A binder for this site on a Clan AA aspartic protease must deal with a chemically mixed surface. Nonpolar side chains lie beside acidic and basic ones, and glycines leave stretches of backbone exposed, so burying the oily groups risks stripping water from polar groups that then need a partner. The structures and effects described here are all computed predictions, and none has been checked by experiment.

Target sequence: MGHTIVDIEISDMNGKHSEKVKALVDTGATLTTLPKQLADKLGIEPIRTEYVRTGAGIVKLDRGRAYIKLCGKEDAFSVWISDFIDKVLLGVVVLQSLGFEVDPTTEKLKPVPLLLY

Starting binder, a 71-residue helical minibinder: MTIEELFRSVQGPPGLNILLYILYEKIKDRSADEIRANTDRMLRKAKREMMPEAYANFSRHARMLERLLLQ

Structure prediction before any mutation:
Amino acid sequence: MGHTIVDIEISDMNGKHSEKVKALVDTGATLTTLPKQLADKLGIEPIRTEYVRTGAGIVKLDRGRAYIKLCGKEDAFSVWISDFIDKVLLGVVVLQSLGFEVDPTTEKLKPVPLLLY
Amino acid sequence: MTIEELFRSVQGPPGLNILLYILYEKIKDRSADEIRANTDRMLRKAKREMMPEAYANFSRHARMLERLLLQ
């Protein structure tokens, strides 16, 4: 059972709280999903609740915002918050925005050049 | 059916495979009581967030995983 695991740092939008965690890369998810316990610890408040289609079916998740750092690159992202997971699921938007993809041969992240036109 | 075969059966839909893996990591190498308690807890939480069809699908696979580990 091979899965891509990466180290990230997650912070609240005011920079008051920060945690370094391991995240599972979820290429089937648009947004990164945080466990509720981690969001609460970081003071990341839900903005709204929404319905999300996943590979498991439709799930009701809270929406928040977080600062995410991966391999020395960082930005602010919308995130989902779920109470039934206890791992961070790193979504496609973070990978693409920070210039990474999963190498299917090694199951590790590799850099992808960002092209500006 | 083995644990490996169970995970192969859900390889296509990334969301289901990932969720089942999260459960597996919680309950592998645990006592029978811990396996049951942790599976039940995750399913109770999932029921609050998943629409009924999603919950039925996830819970079926979670119970299959639980049974395989209790053998």
């Amino acid at each position: 059972m091979g899965h891509t695991i990466v180290d990230i740092e997650i912070s609240d939008m005011n920079g008051k709280h920060s945690e370094k965690v391991k995240a599972l890369v979820d290429t089937g998810a648009t947004l990164t999903t945080l466990p509720k316990q981690l969001a609460d610890k970081l003071g990341i408040e839900p903005i709204r609740t929404e319905y999300v289609r996943t590979g498991a079916g439709i799930v009701k998740l809270d929406r928040g915002r977080a600062y995410i750092k991966l391999c020395g690159k960082e930005d602010a992202f919308s995130v989902w918050i779920s109470d039934f997971i206890d791992k961070v699921l790193l979504g496609v938007v973070v990978l693409q925005s920070l210039g990474f993809e999963v190498d299917p041969t090694t199951e590790k992240l590799k850099p992808v050049p960002l092209l500006l036109y | 059916m083995t644990i490996e075969e169970l995970f192969r059966s859900v390889q296509g839909p990334p969301g289901l495979n990932i969720l089942l893996y999260i459960l597996y990591e919680k309950i592998k190498d645990r006592s029978a009581d811990e396996i049951r308690a942790n599976t039940d807890r995750m399913l109770r939480k999932a029921k609050r967030e998943m629409m009924p069809e999603a919950y039925a699908n996830f819970s079926r696979h979670a119970r299959m995983l639980e049974r395989l580990l209790l053998q």

Each variant is compared with the reference, the best design up to that point, which is initially the starting binder.

The first mutation evaluated is A46G, and the resulting binder is predicted to be looser than the reference. Ala46, in binder helix 3, rests against target Phe84, whereas the glycine variant cannot be placed on the target reliably. Removing the methyl group may both uncover the ring and destabilize the helix.

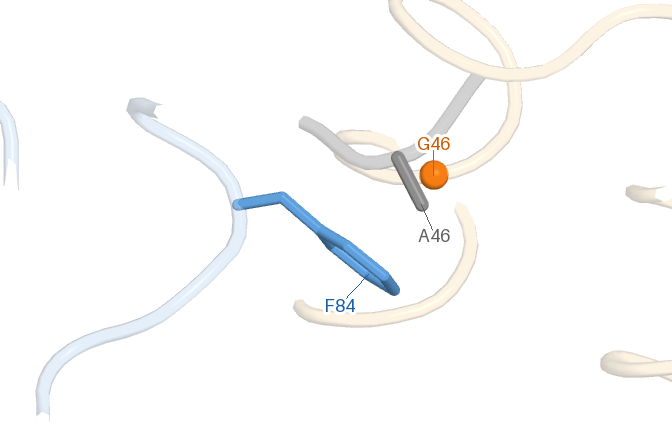
A46G beside target Phe84, with the old side chain in gray, the new in orange and target residues in blue, as in all close-ups. Here and below, any dashes link polar atoms that lie close in one sampled model; the text goes by what most predictions agree on, which may be fewer bonds.

The L19A variant seems, by prediction, to bind less strongly than the reference. Leu19 meets target Phe84 from binder helix 2, and with alanine the binding geometry becomes uncertain. A methyl group is probably too short to maintain this hydrophobic contact.

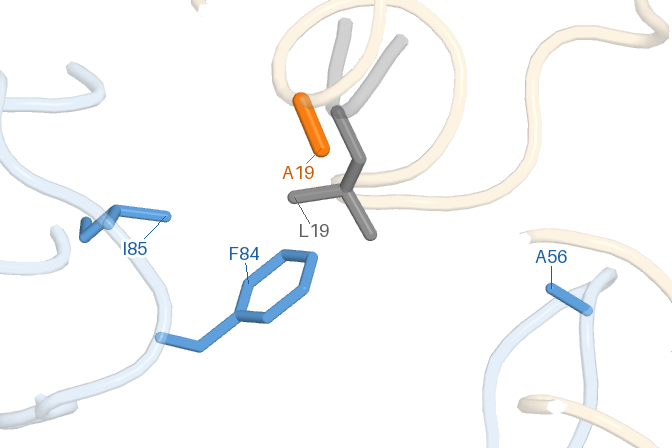
L19A with target Ala56, Phe84 and Ile85.

With M51W, predicted engagement of the target fades. Met51, in the binder loop after helix 3, lies against target Tyr51 and Ile58 and forms a backbone hydrogen bond with the latter. No dependable arrangement emerges for tryptophan, whose rigid indole may not fit where a flexible chain does.

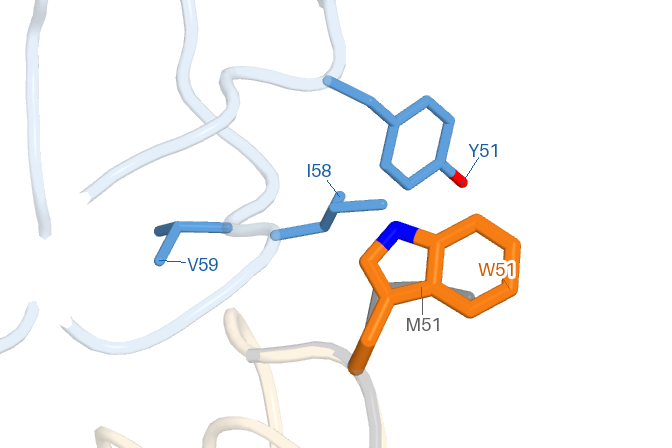
M51W with target Tyr51, Ile58 and Val59.

F7A yields a binder expected to be looser than the reference. Phe7, in binder helix 1, covers target Met1, while the alanine variant has no well-defined position on the target. The ring could matter for that contact, for the binder's own fold, or for both.

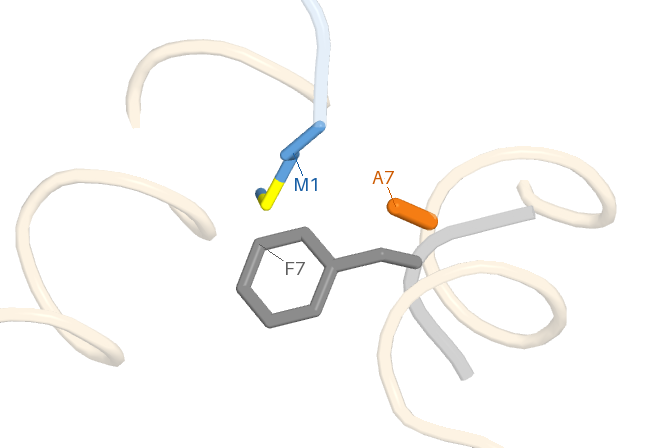
F7A beside target Met1.

The L19F variant is predicted to bind far more strongly than the reference. Where leucine met target Phe84, phenylalanine also reaches Thr54, Ala56 and Ile85, apparently filling the space between two segments of the target. Elsewhere, binder Lys45 gains a salt bridge to target Asp83, and binder Asn57 a hydrogen bond to the target's Ala56 backbone. Contact with target Leu24 passes from binder Ile22 to Ile18, and binder Pro14 eases away from target Gly28. This variant becomes the reference.

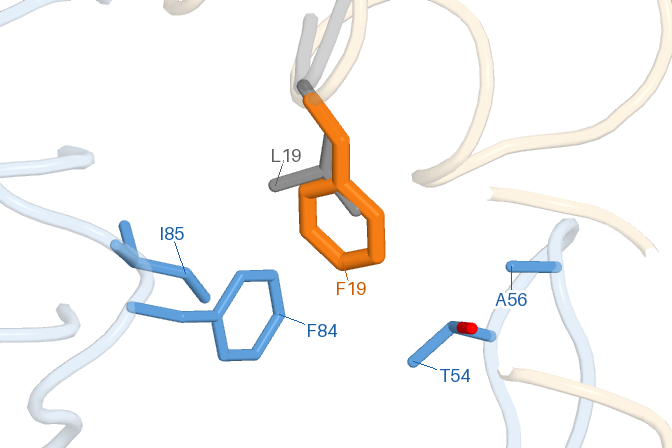
L19F with target Thr54, Ala56, Phe84 and Ile85.

Modelled engagement falls sharply with N57Q. Asn57, in binder helix 4, supplies the new hydrogen bond to the target's Ala56 backbone, and the glutamine variant has no trustworthy bound structure. The amide is unchanged, so the extra methylene probably carries it out of position.

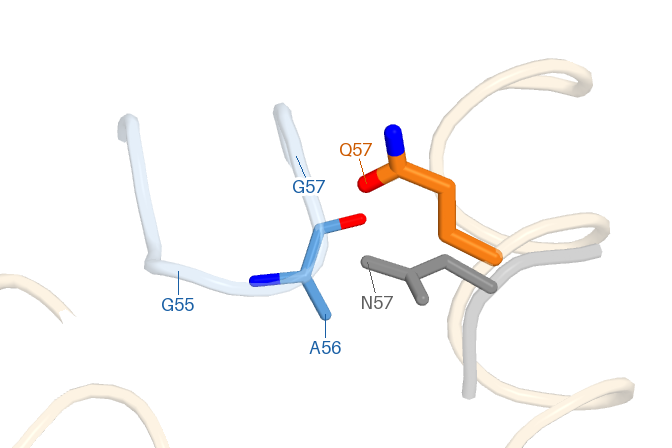
N57Q with target Gly55, Ala56 and Gly57.

For M64Q, the resulting binder is predicted to be about as tight as the reference. Neither residue at this position in binder helix 4 touches the target consistently, which plausibly explains the tolerance, although binder Pro13 loses its contact with target Gly55. Met64 is retained.

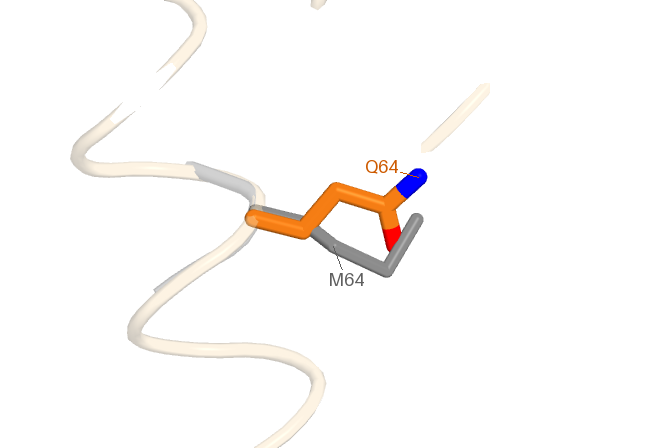
M64Q, with no target residue near enough to be drawn.

It appears from the prediction that the Y21W variant binds about as strongly as the reference. Both aromatic side chains lie against target His3 and Leu24 from binder helix 2, and binder Pro14 regains target Gly28. The larger ring finds no additional partner, and Tyr21 stays.

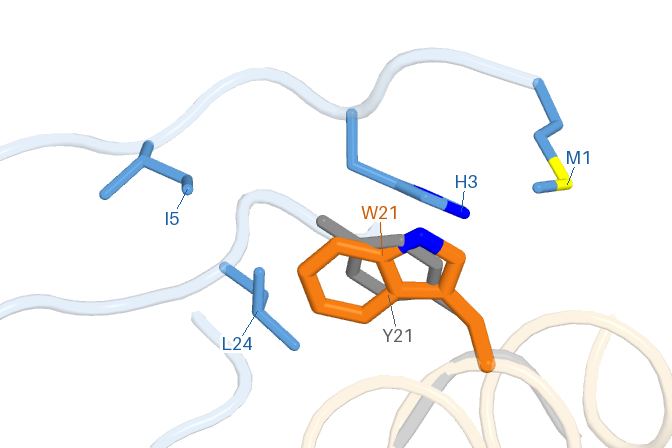
Y21W with target Met1, His3, Ile5 and Leu24.

Under I22L, expected engagement remains roughly steady. In binder helix 2, isoleucine contacts target Lys87 and Leu89, whereas leucine contacts Ile85 and Lys87, trading one aliphatic neighbor for another. Binder Pro14 gains target Gly28 and binder Lys45 loses its salt bridge, with little net effect. The mutation is not adopted.

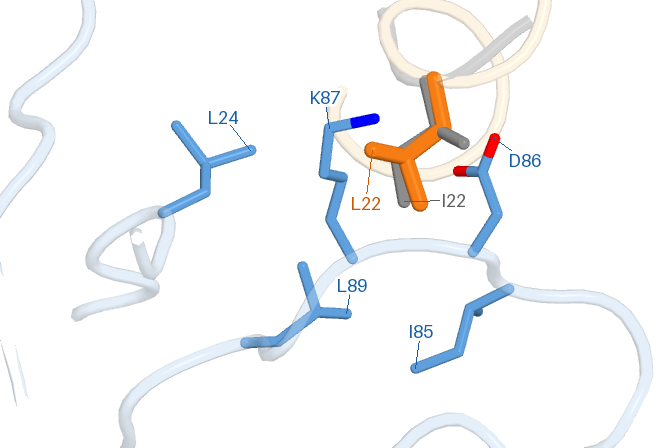
I22L with target Leu24, Ile85, Asp86, Lys87 and Leu89.

L16I gives a binder that is predicted to be looser than the reference. Leu16, early in binder helix 2, sits against target Ala56. Isoleucine touches Gly55 as well, but binder Pro13 loses that same glycine. Branching next to the backbone may suit this helical position less well.

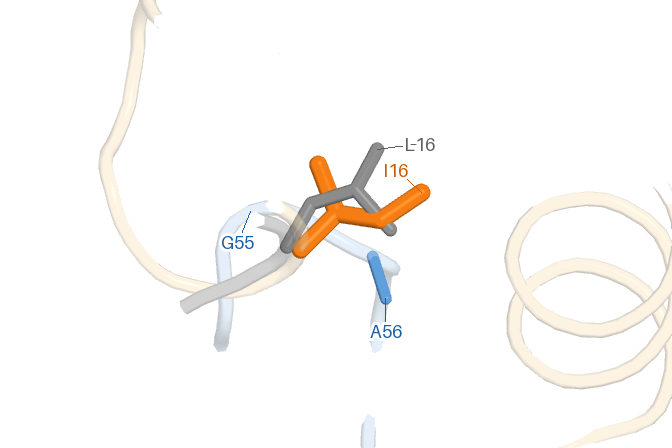
L16I with target Gly55 and Ala56.

The P14A variant is computed to bind much less strongly than the reference. Pro14, in the binder loop before helix 2, only grazes target Gly28 and Gly55, and alanine similarly brushes Thr27 and Gly28. Binder Tyr21 gains a hydrogen bond to target His3, but binder Pro13, Leu16 and Lys45 lose, respectively, the Gly55 contact, the Ala56 contact and the Asp83 salt bridge. These scattered changes suggest that the proline ring shapes the loop and so positions other residues.

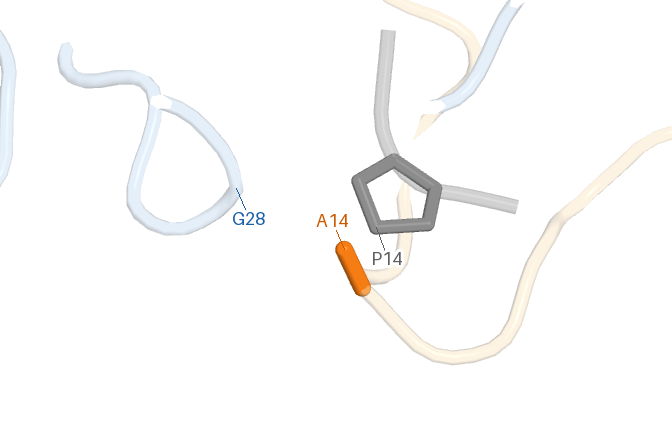
P14A near target Gly28, with the old binder superimposed on the new pose.

With P13L, predicted engagement intensifies. Pro13, in the same binder loop, presses against target Gly55, whereas leucine makes only glancing contact with it. The contacts do not explain the gain, though relaxing the backbone here might help the loop settle. The reference now carries L19F and P13L.

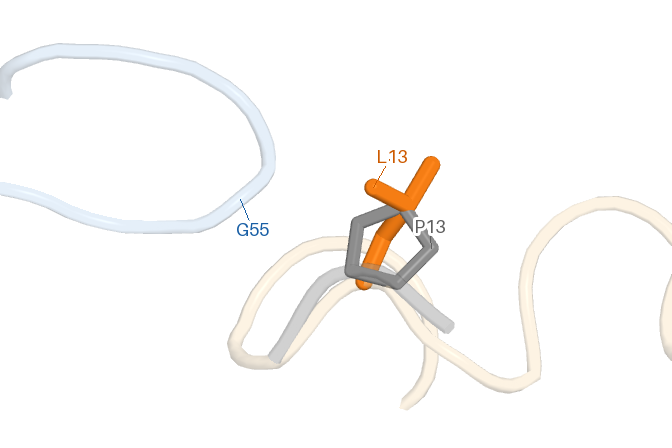
P13L beside target Gly55.

When M50R is evaluated, the resulting binder is predicted to be far looser than the reference. Met50, in the binder loop after helix 3, adjoins target Phe84, and the arginine variant cannot be positioned with any certainty. A charged group is probably costly to bury in this nonpolar space, particularly near target Lys60.

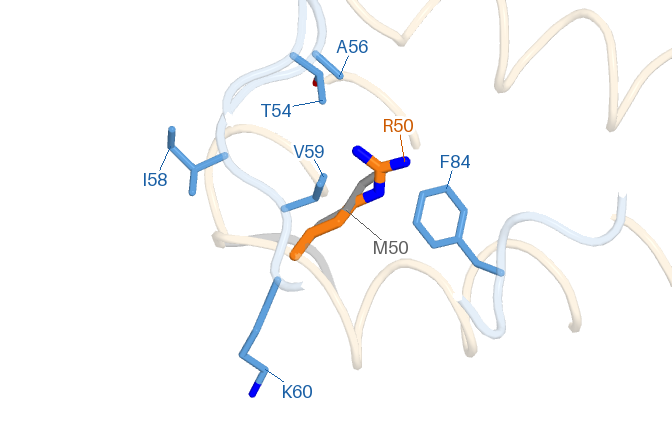
M50R with target Thr54, Ala56, Ile58, Val59, Lys60 and Phe84, with the variant superimposed on the earlier design's pose.

The K45H variant seems, in the model, to bind far less strongly than the reference. From binder helix 3, both residues lie along target Asp83 and Phe84, but histidine offers Asp83 a hydrogen bond in place of lysine's salt bridge. Binder Phe19 also loses target Ala56, and added contacts from binder Leu13, Pro14 and Ile22 do not compensate. Lysine's charge and reach may both matter, since losing the bridge had little net effect in I22L.

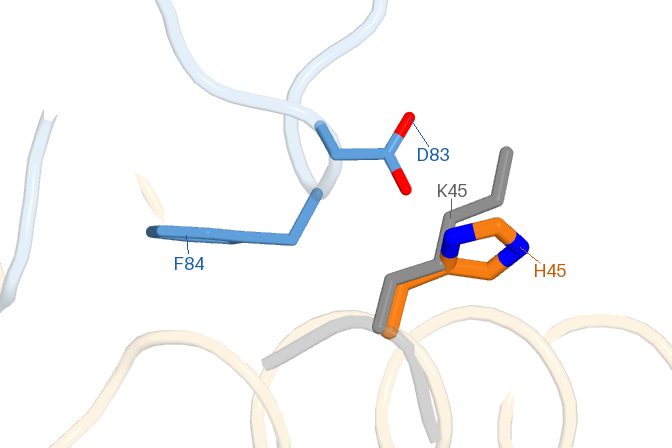
K45H with target Asp83 and Phe84.

Expected engagement drops steeply with F19V. Valine keeps target Phe84 but gives up Thr54, Ala56 and Ile85. Binder Ile22 picks up Ile85, while binder Lys45 loses its salt bridge. Together with the alanine and leucine results, this suggests that binder position 19 needs enough bulk to span the gap.

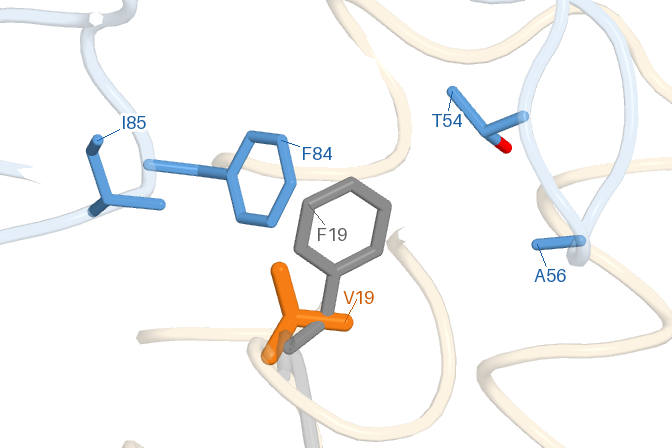
F19V with target Thr54, Ala56, Phe84 and Ile85.

E49S produces a binder that is predicted to be looser than the reference. Glu49, at the end of binder helix 3, extends along target Ser82, Asp83 and Phe84, hydrogen bonding to Ser82 and the Asp83 backbone. Serine keeps the backbone hydrogen bond to target Lys60, touches Phe84 and bonds to Asp83, but seems too short to reach Ser82. The binder's Lys45 salt bridge and Phe19 contact with target Ala56 also go, despite gains at binder Leu13, Pro14 and Ile22.

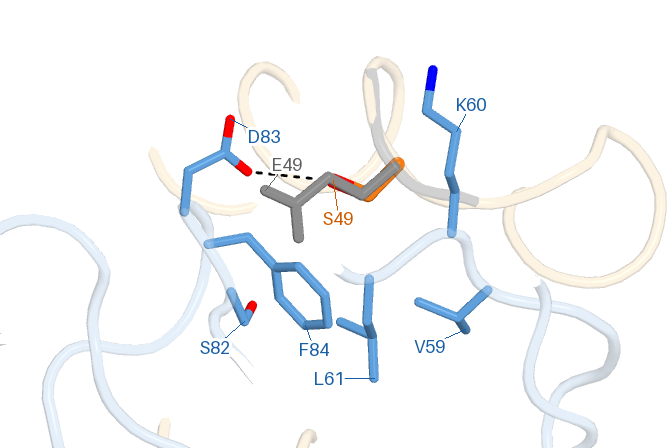
E49S with target Val59, Lys60, Leu61, Ser82, Asp83 and Phe84.

The L16F variant is modelled as binding less strongly than the reference. Phenylalanine adds target Gly55 to leucine's Ala56 contact, and binder Leu13 also closes on Gly55, but binder Phe19 loses Ala56. The added bulk may hold that target loop away from Phe19.

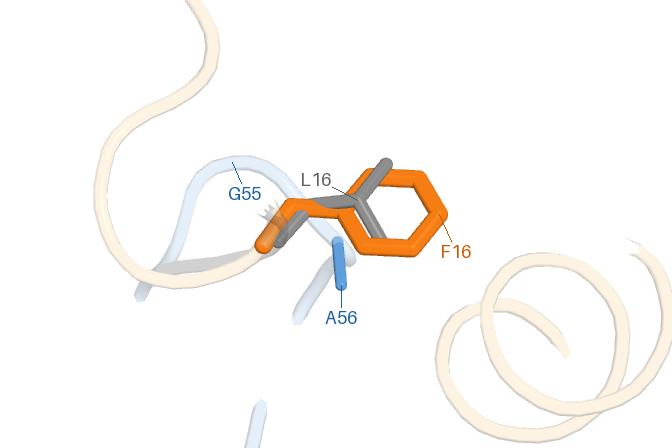
L16F with target Gly55 and Ala56.

With L16I, now in the Leu13 background, predicted engagement fades. Isoleucine touches target Ala56 just as leucine does, yet binder Phe19 loses its contact with that residue. Both replacements tried at binder position 16 thus suggest that leucine's shape fits best beside this loop.

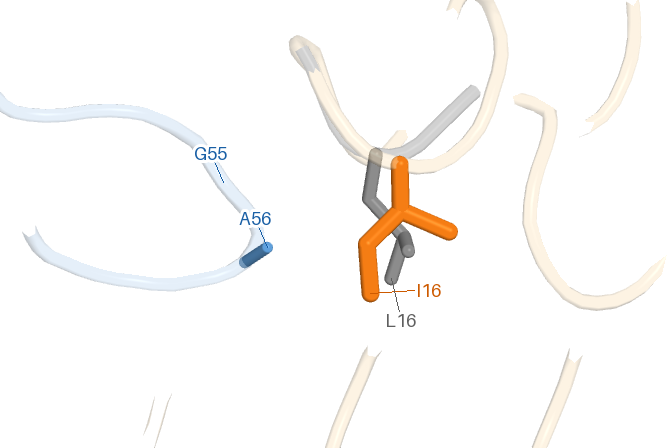
L16I in the Leu13 background, with target Gly55 and Ala56.

The best design overall carries P13L and L19F, and is predicted to bind far more strongly than the starting binder, with a well-defined interface.

Final sequence: MTIEELFRSVQGLPGLNIFLYILYEKIKDRSADEIRANTDRMLRKAKREMMPEAYANFSRHARMLERLLLQ

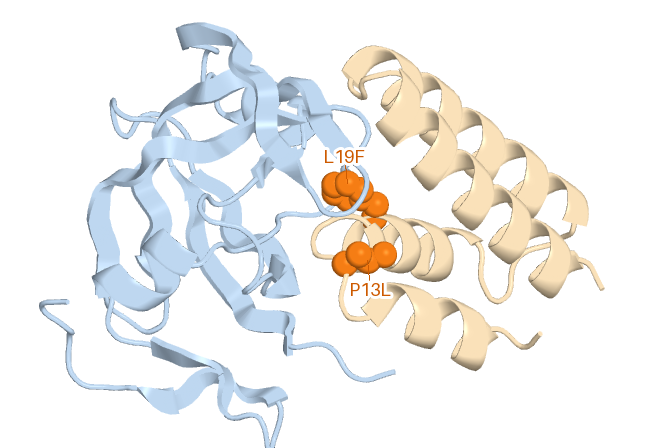
The final complex, with the target in pale blue, the binder in pale orange and side chains that differ from the start as orange spheres.

The predictions favor a binder that surrounds target Phe84 with nonpolar groups: phenylalanine at binder position 19, reaching across to target Thr54 and Ala56, supported by Met42, Ala46 and Met50. Beside this cluster they favor long charged side chains, with binder Lys45 and Arg48 pairing with target Asp83 and binder Glu49 reaching target Ser82. Along the target segment from Gly55 to Lys60, they favor backbone hydrogen bonds, made by binder Pro14, Glu49, Met51 and Asn57, and the close fit of binder Leu16 and Met51. In the binder's loop before helix 2, proline is preferred at 14 and leucine at 13. Binder Phe7 is best kept against target Met1, whereas position 21 tolerates either aromatic tried, 22 either aliphatic, and 64 a polar residue.

The predictions disfavor smaller side chains at binder positions 7, 19, 46 and 49, histidine at 45, arginine at 50, extra bulk at 16 or 51, branching near the backbone at 16, and a longer amide at 57.